The chemical problem at this site is its mixed character: a tryptophan ring and small hydrophobic side chains lie among charges of both signs. A binder has to cover the greasy parts without stranding the polar ones. The target is a thioredoxin from unclassified Methanosarcinaceae, and the binder is a 92-residue minibinder.

Target sequence: MSLELIDFSATWCGPCRMQKPILDELEKKYADKVNFRVVDIDELPDMARAFNIHAVPTLVVLVDGKEVSRFVGVSSKEKLETEIGKYL

Starting binder: SEAREALRKVKEKLEEFGRELKELIRLAKEKGDERSREIADKVVFARRISFRHIKEKIENESPDDLEVLREMYKKLREYIREAREAKREIRQ

Modelled complex:
């Protein structure tokens, strides 16, 4: 079973800067169990389109390559930990 | 202030990009072939999310973060360049 968290982001996105330290903390704690990835919507627009991304930041949780949840906007460490904990 | 001037510049580029997209779409329609439509659609699909999101932010919030505004300006200039290149490609 693989667990991935994708952060859809952009360089012009102020709130994305607030999200980054939260994800850095989660990565330090969960890197051996969760694969963390950042996708810039300007650099990989086809990927943003495939996930129907309409705003940044958007965090998508994948289990075995399938989306199980998403969070639009800045999301707290606690909210994200609760969600990924369902699949650990 | 620097933030108000930066906001003004972003608004100008946002309007310019909107016009460039309209012209690109019109040119592809006038040519009427599949190649021209594919060239135009590539630019439209690639930048639709960013354009909409920046436009909504600018129109509804009047942001004042100078770093954000400067990055928006930089990206909008890149988008304009892409649209102009697509128009040149269609005309070939």
């Amino acid at each position: 079973m693989s667990l991935e968290l994708i952060d859809f982001s952009a360089t012009w996105c102020g709130p994305c800067r607030m999200q980054k330290p939260i994800l850095d903390e989660l990565e330090k704690k969960y890197a051996d169990k969760v694969n963390f990835r950042v996708v810039d919507i300007d650099e990989l627009p086809d990927m943003a389109r495939a996930f129907n991304i309409h705003a940044v930041p958007t965090l998508v949780v994948l289990v075995d390559g399938k989306e199980v949840s998403r969070f639009v906007g800045v999301s707290s460490k606690e909210k994200l930990e609760t969600e990924i904990g369902k699949y650990l | 202030s620097e933030a108000r001037e930066a906001l003004r510049k972003v608004k100008e580029k946002l309007e310019e990009f909107g016009r460039e997209l309209k012209e690109l779409i019109r040119l592809a329609k006038e040519k009427g072939d599949e190649r021209s439509r594919e060239i135009a659609d590539k630019v439209v699909f690639a930048r639709r999310i960013s354009f909409r999101h920046i436009k909504e932010k600018i129109e509804n919030e009047s942001p004042d973060d100078l770093e954000v505004l400067r990055e928006m300006y930089k990206k909008l200039r890149e988008y304009i360049r892409e649209a102009r290149e697509a128009k040149r490609e269609i005309r070939q």

The structures and binding effects below all come from a prediction model, so treat them as reasonable guesses rather than measurements.

The binder works through its second and third helices and the loop between them. These face the target's Thr11, Trp12 and Arg17, the stretch from Ile41 to Arg49, and a loop running from Ile53 to Val56.

## Design 1: K57F

Under K57F, the interface is predicted to become weaker. The binder's Lys57, on helix 2, only grazes the target's Pro15. With phenylalanine there, the model cannot place the binder reliably, and such a light original contact does not explain why.

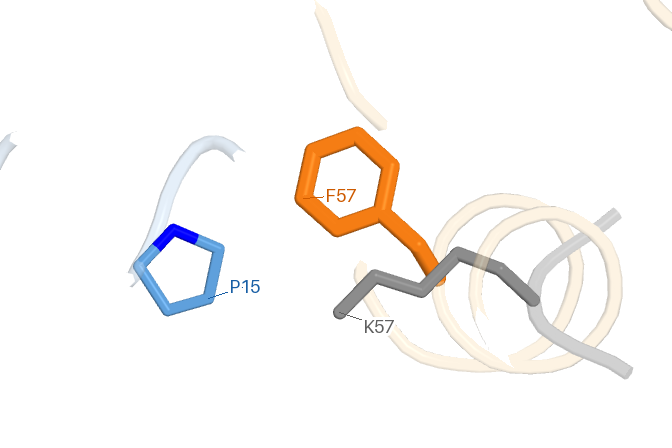
K57F near the target's Pro15, with the old side chain gray, the new one orange and target residues blue. Here and below, any dashes link polar atoms that lie close in one sampled model; the description keeps to bonds found in a majority of the models.

## Design 2: E71D/K75E

With E71D/K75E in place, the target is modelled as less well engaged than by the best design so far, still the starting binder. On helix 3, Glu71 hydrogen-bonds to the target's Thr11 and lies against Thr11 and Trp12, while Lys75 rests on Trp12. The variant has no dependable pose. Aspartate has less reach, and Glu75 could bring negative charge near the target's Asp42, so either edit may be responsible.

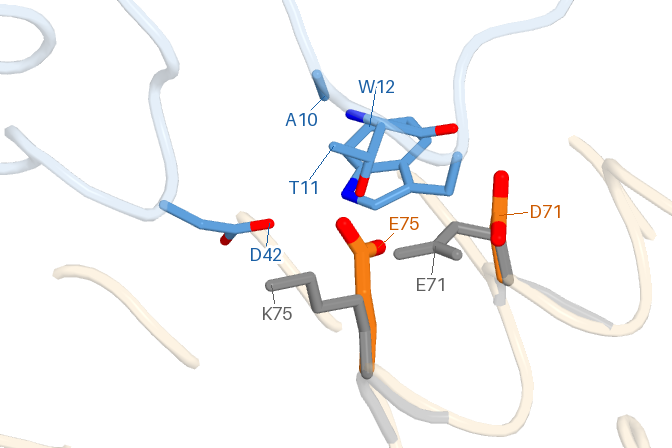
E71D/K75E laid onto the earlier pose, with the target's Ala10, Thr11, Trp12 and Asp42.

## Design 3: R52I/E71D

Given R52I/E71D, the variant is expected to fall short of the best design so far. The binder's Arg52 just brushes the target's His54, so Glu71 has more to lose. Shortening it may put the target's Thr11 out of reach, but the docking is uncertain and the two edits cannot be separated.

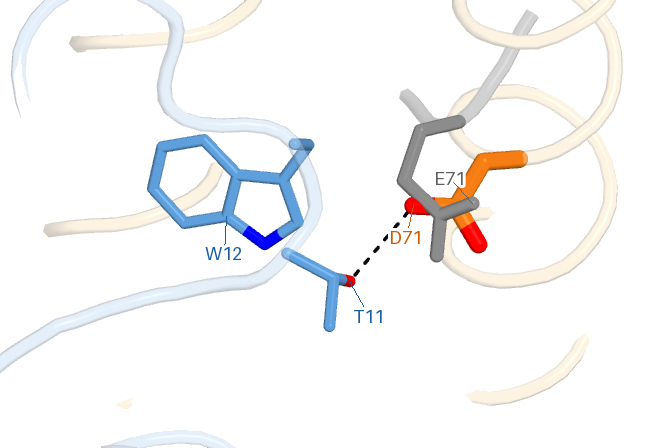
E71D beside the target's Thr11 and Trp12.

## Design 4: K75M

K75M yields a looser predicted binder. Methionine could in principle cover the target's Trp12 much as the lysine chain does, yet no convincing complex emerges. Perhaps position 75 needs a polar group that gets along with the target's nearby Asp42.

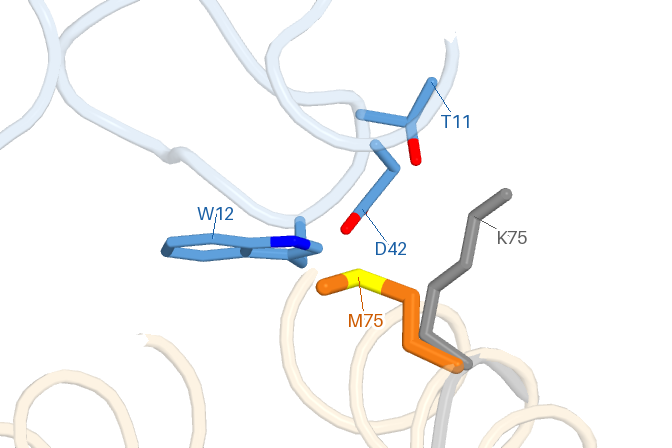
K75M laid onto the earlier pose, with the target's Thr11, Trp12 and Asp42.

## Design 5: S50Q/K75W

Under S50Q/K75W, the computed interface weakens. The binder's Ser50 touches the target's Trp12 and hydrogen-bonds to Asp42, and Lys75 also lies on Trp12. Both replacements are bulkier and could crowd this corner, though the pose is too doubtful to blame either one.

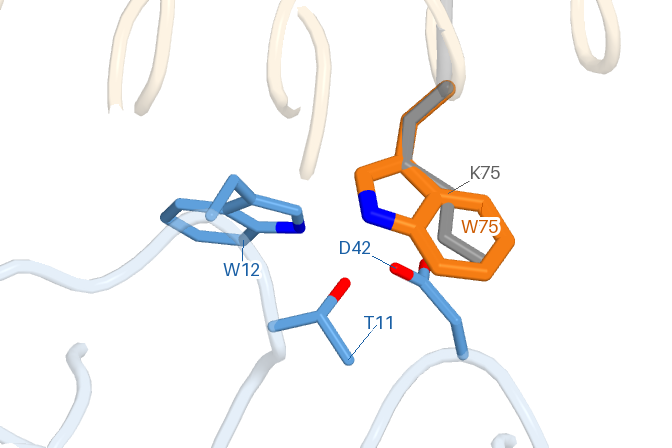
K75W laid onto the earlier pose, with the target's Thr11, Trp12 and Asp42.

## Design 6: Y79L

With Y79L in place, predicted engagement is worse than for the best design so far. Tyr79, on helix 3, both leans on the target's Asp42 and hydrogen-bonds to it. Leucine is shorter and has no hydroxyl, which plausibly explains why the model loses confidence in the complex.

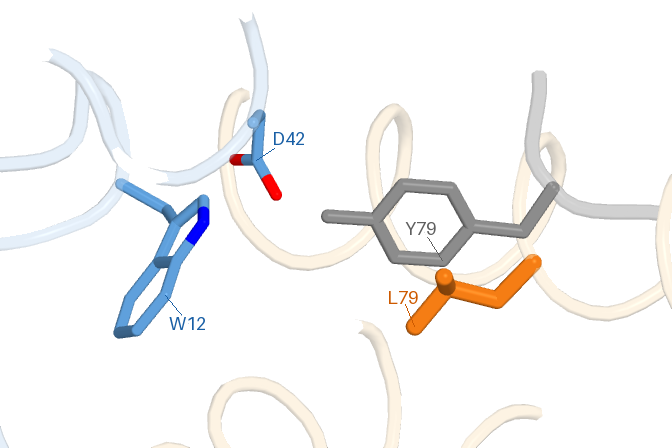
Y79L with the target's Trp12 and Asp42.

## Design 7: R52K

Given R52K, the variant is expected to roughly equal the best design so far. The binder's Arg52 hardly reaches the target's His54, and lysine makes no lasting contact. The charge is conserved, and there seems to be little else to lose. Arginine stays.

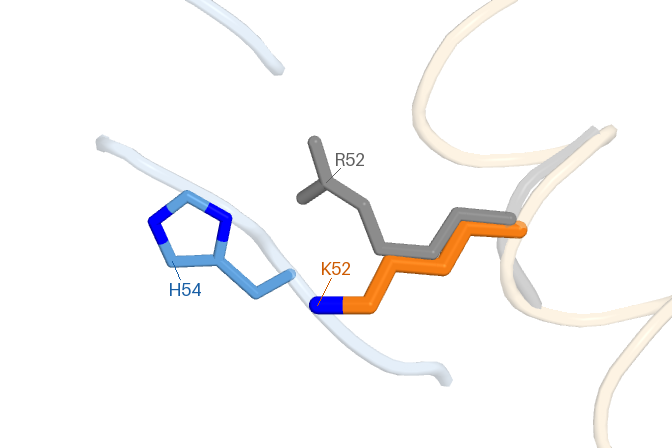
R52K near the target's His54.

## Design 8: R47Y

R47Y is predicted to loosen binding. Arg47, on helix 2, holds the target's Asp42 through a salt bridge to its side chain and a hydrogen bond to its backbone. Tyrosine can donate a hydrogen bond but lacks the charge, and the variant finds no reliable placement.

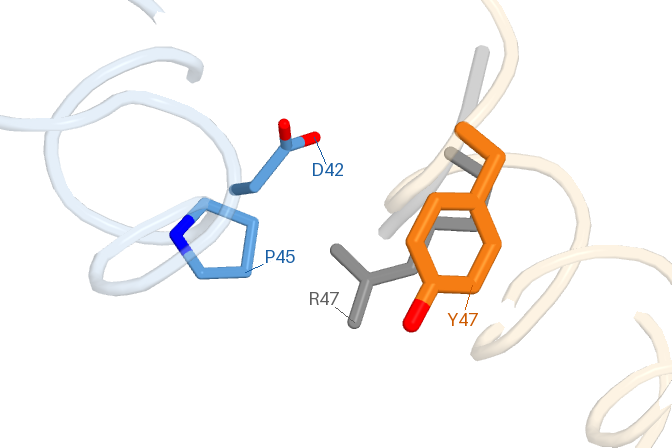
R47Y with the target's Asp42 and Pro45.

## Design 9: R47F

Under R47F, the modelled interface is weaker too. Phenylalanine offers the target's Asp42 neither charge nor a side-chain donor, and the docking is again uncertain. Both aromatic replacements suggest that bulk cannot stand in for arginine's polar chemistry.

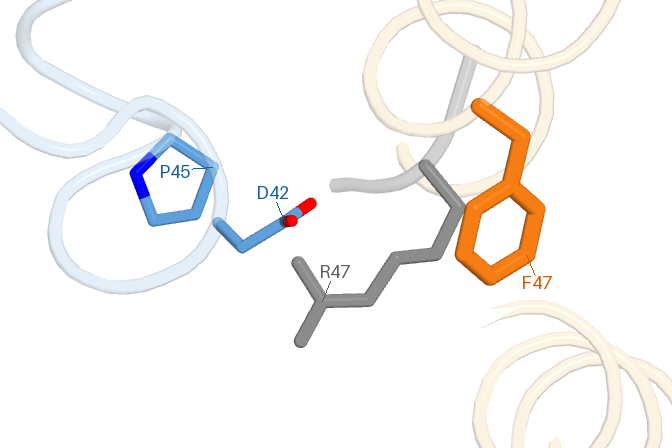
R47F with the target's Asp42 and Pro45.

## Design 10: I49W/M72E

With I49W/M72E in place, the target is expected to be held less well than by the best design so far. The binder's Ile49 nestles against the target's Ile41, Ile53 and His54, while Met72 skims Trp12. Tryptophan may be too large for the first spot, or glutamate too polar for the second. Without a trustworthy pose, both readings remain open.

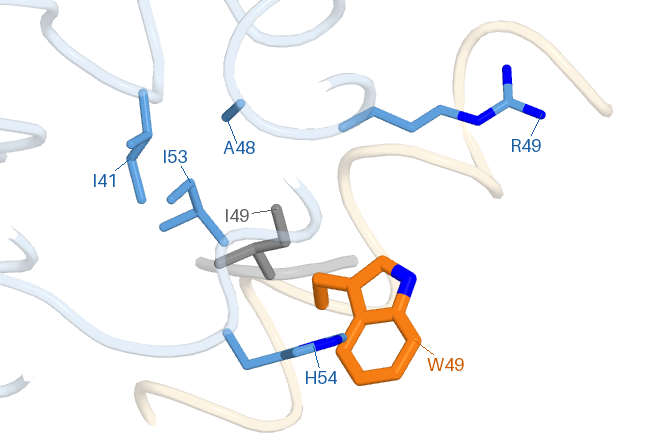
I49W laid onto the earlier pose, with the target's Ile41, Ala48, Arg49, Ile53 and His54.

## Design 11: H53I

Given H53I, the variant is expected to surpass the best design so far by a wide margin. The binder's His53, on helix 2, sits against the target's Trp12, Ala55 and Val56, and isoleucine settles against Trp12, His54 and Ala55. This patch is largely nonpolar, so a branched hydrocarbon probably suits it better than an imidazole whose nitrogens need partners.

The neighbours adjust as well. The binder's Met72 now presses on the target's Trp12 while Ser50 leaves it, Arg52 hydrogen-bonds to the target's His54, and Ile49 trades His54 for the target's Arg49. H53I is carried forward.

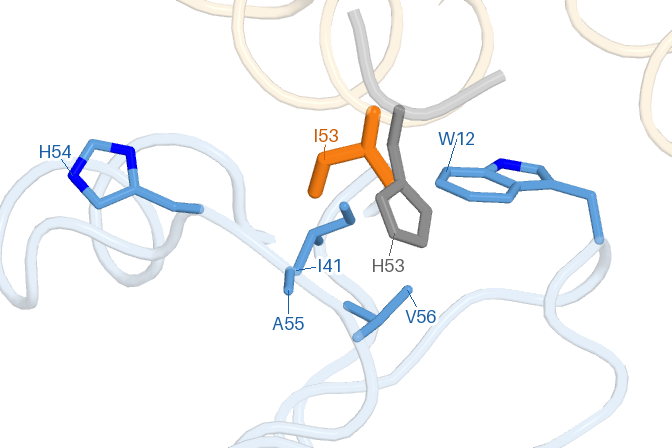
H53I among the target's Trp12, Ile41, His54, Ala55 and Val56.

## Design 12: F45R/K75H

F45R/K75H, applied to the H53I binder, yields a tighter predicted binder. Arg45 lies against the target's Arg49 as Phe45 did, although two positive charges are now close together. His75 keeps lysine's contact with the target's Trp12 and also reaches Asp42, while the binder's Arg52 lets go of the target's His54.

A compact polar ring looks suited to a spot between an indole and a carboxylate, but neither edit is tested alone, so neither can take the credit. Both are carried forward alongside H53I.

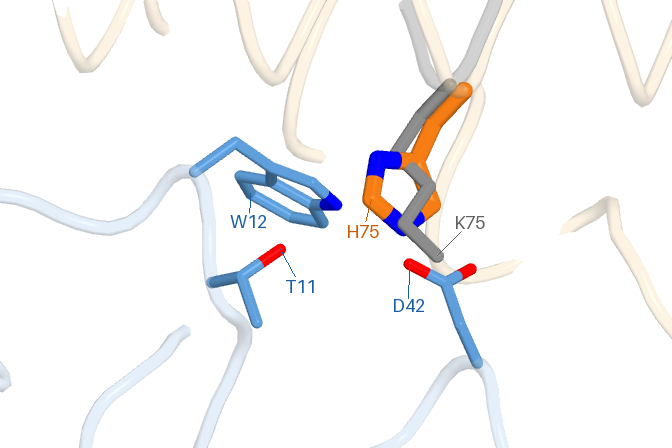
K75H with the target's Thr11, Trp12 and Asp42.

## Design 13: A46K

Under A46K, the predicted interface is about as strong as before. The binder's Ala46 now only grazes the target's Pro45, and lysine lies more fully against it. The binder's His75 also picks up hydrogen bonds to the target's Thr11 and Asp42. These extra contacts bring no clear gain, and the edit is not kept.

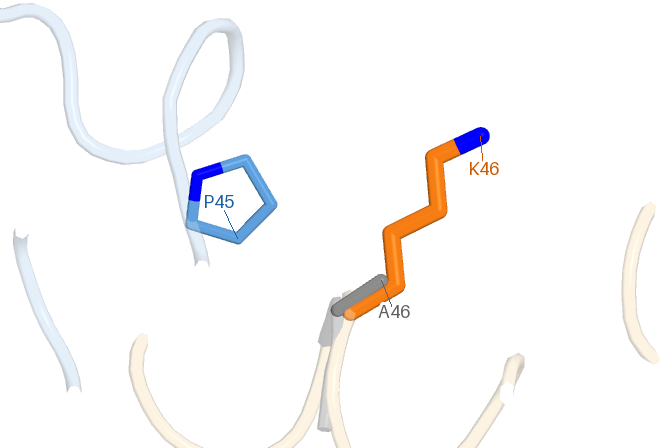
A46K beside the target's Pro45.

## Design 14: A46K/S62I

With A46K/S62I in place, the target is modelled as engaged about as well as by the best design so far. Lys46 again rests on the target's Pro45, and the binder's Arg52 regains its hydrogen bond to the target's His54. Position 62, in the binder's loop, makes no consistent contact as serine or isoleucine, which fits the unchanged outcome. Neither edit is retained.

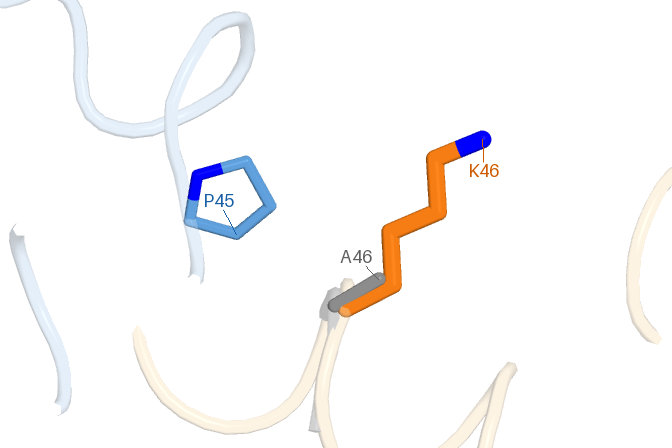
A46K with the target's Pro45.

## Design 15: I53F

Given I53F, the variant is expected to fall far short of the best design so far. In that design, the binder's Ile53 touches the target's Trp12, His54, Ala55 and Val56, whereas phenylalanine keeps only Trp12 and Val56. The binder's Ile49 shifts from the target's Ala48 and Arg49 to its Ile41 and Ile53, and Ser50 returns to Trp12 as Lys57 leaves it. The large, flat ring apparently changes how the helix sits, so hydrophobicity alone seems insufficient.

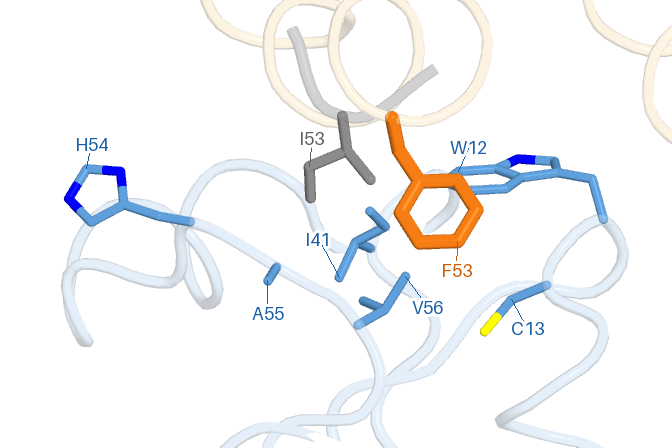
I53F among the target's Trp12, Cys13, Ile41, His54, Ala55 and Val56.

## Design 16: I53T

I53T yields a much looser binder in the prediction. Threonine is branched like isoleucine but smaller and polar, and it retains only the contact with the target's Trp12. The binder's His75 also slips off the target's Asp42, and a restored hydrogen bond from Arg52 to the target's His54 does not compensate. Position 53 appears to need the right size, shape and nonpolar character together.

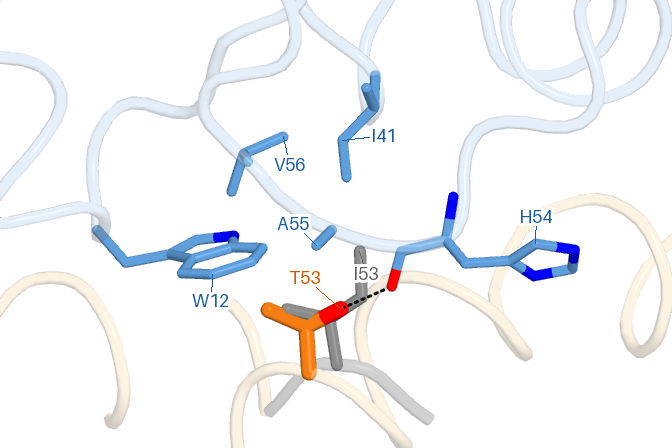
I53T among the target's Trp12, Ile41, His54, Ala55 and Val56.

## Design 17: I54M

Under I54M, the computed interface becomes neither clearly stronger nor weaker. Isoleucine and methionine at this helix 2 position both lie against the target's Trp12, suggesting that either medium-sized hydrophobic chain can cover this part of the ring. Isoleucine stays.

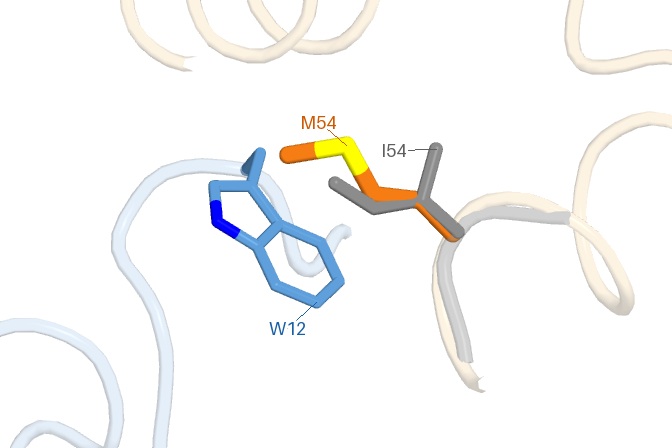
I54M against the target's Trp12.

## What this target wants

The best design overall is Design 12, carrying F45R/H53I/K75H. It has a confidently modelled interface and is predicted to bind far better than the starting binder.

Final binder: SEAREALRKVKEKLEEFGRELKELIRLAKEKGDERSREIADKVVRARRISFRIIKEKIENESPDDLEVLREMYKHLREYIREAREAKREIRQ

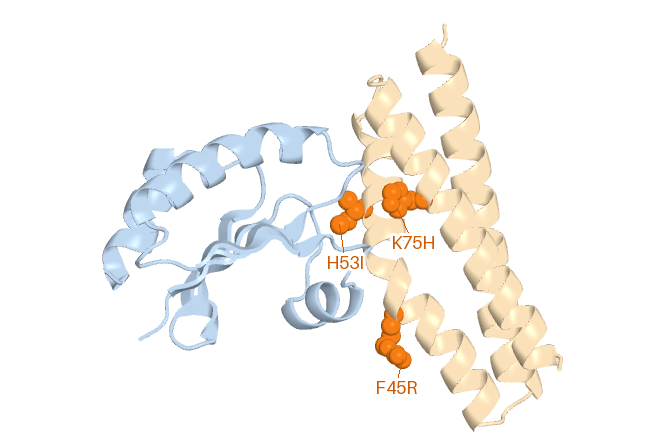
The whole final complex, with the target pale blue, the binder pale orange and the side chains that differ from the start as orange spheres.

The predictions favor surrounding the target's Trp12, here with the binder's Ile53, Ile54, Lys57, Glu71, Met72 and His75. The clearest preference is for isoleucine at binder position 53, where it also meets the target's His54, Ala55 and Val56. Histidine, phenylalanine and threonine all fare much worse there, while position 54 accepts methionine as readily as isoleucine.

Around the target's Asp42, they favor polar partners: a positive charge from Arg47 and hydrogen bonds from Ser50 and Tyr79. Avoid aromatics at 47 and leucine at 79. At 75, the best design has histidine and methionine is unfavorable. Glutamate and tryptophan there appear only in paired edits with weaker predicted binding, as do aspartate at 71, glutamine at 50, tryptophan at 49 and glutamate at 72, so those warnings are less certain.

Toward the edges, the modelled interface keeps the binder's Glu71 hydrogen-bonded to the target's Thr11, Asp65 and Glu67 paired with the target's Arg17, and Ile49 against the target's Ala48 and Arg49. Arg45 is compatible with this arrangement, though its own value is unknown. Lysine at 46 or 52 and isoleucine at 62 make little predicted difference, but a light contact does not guarantee freedom to edit, as phenylalanine at 57 shows.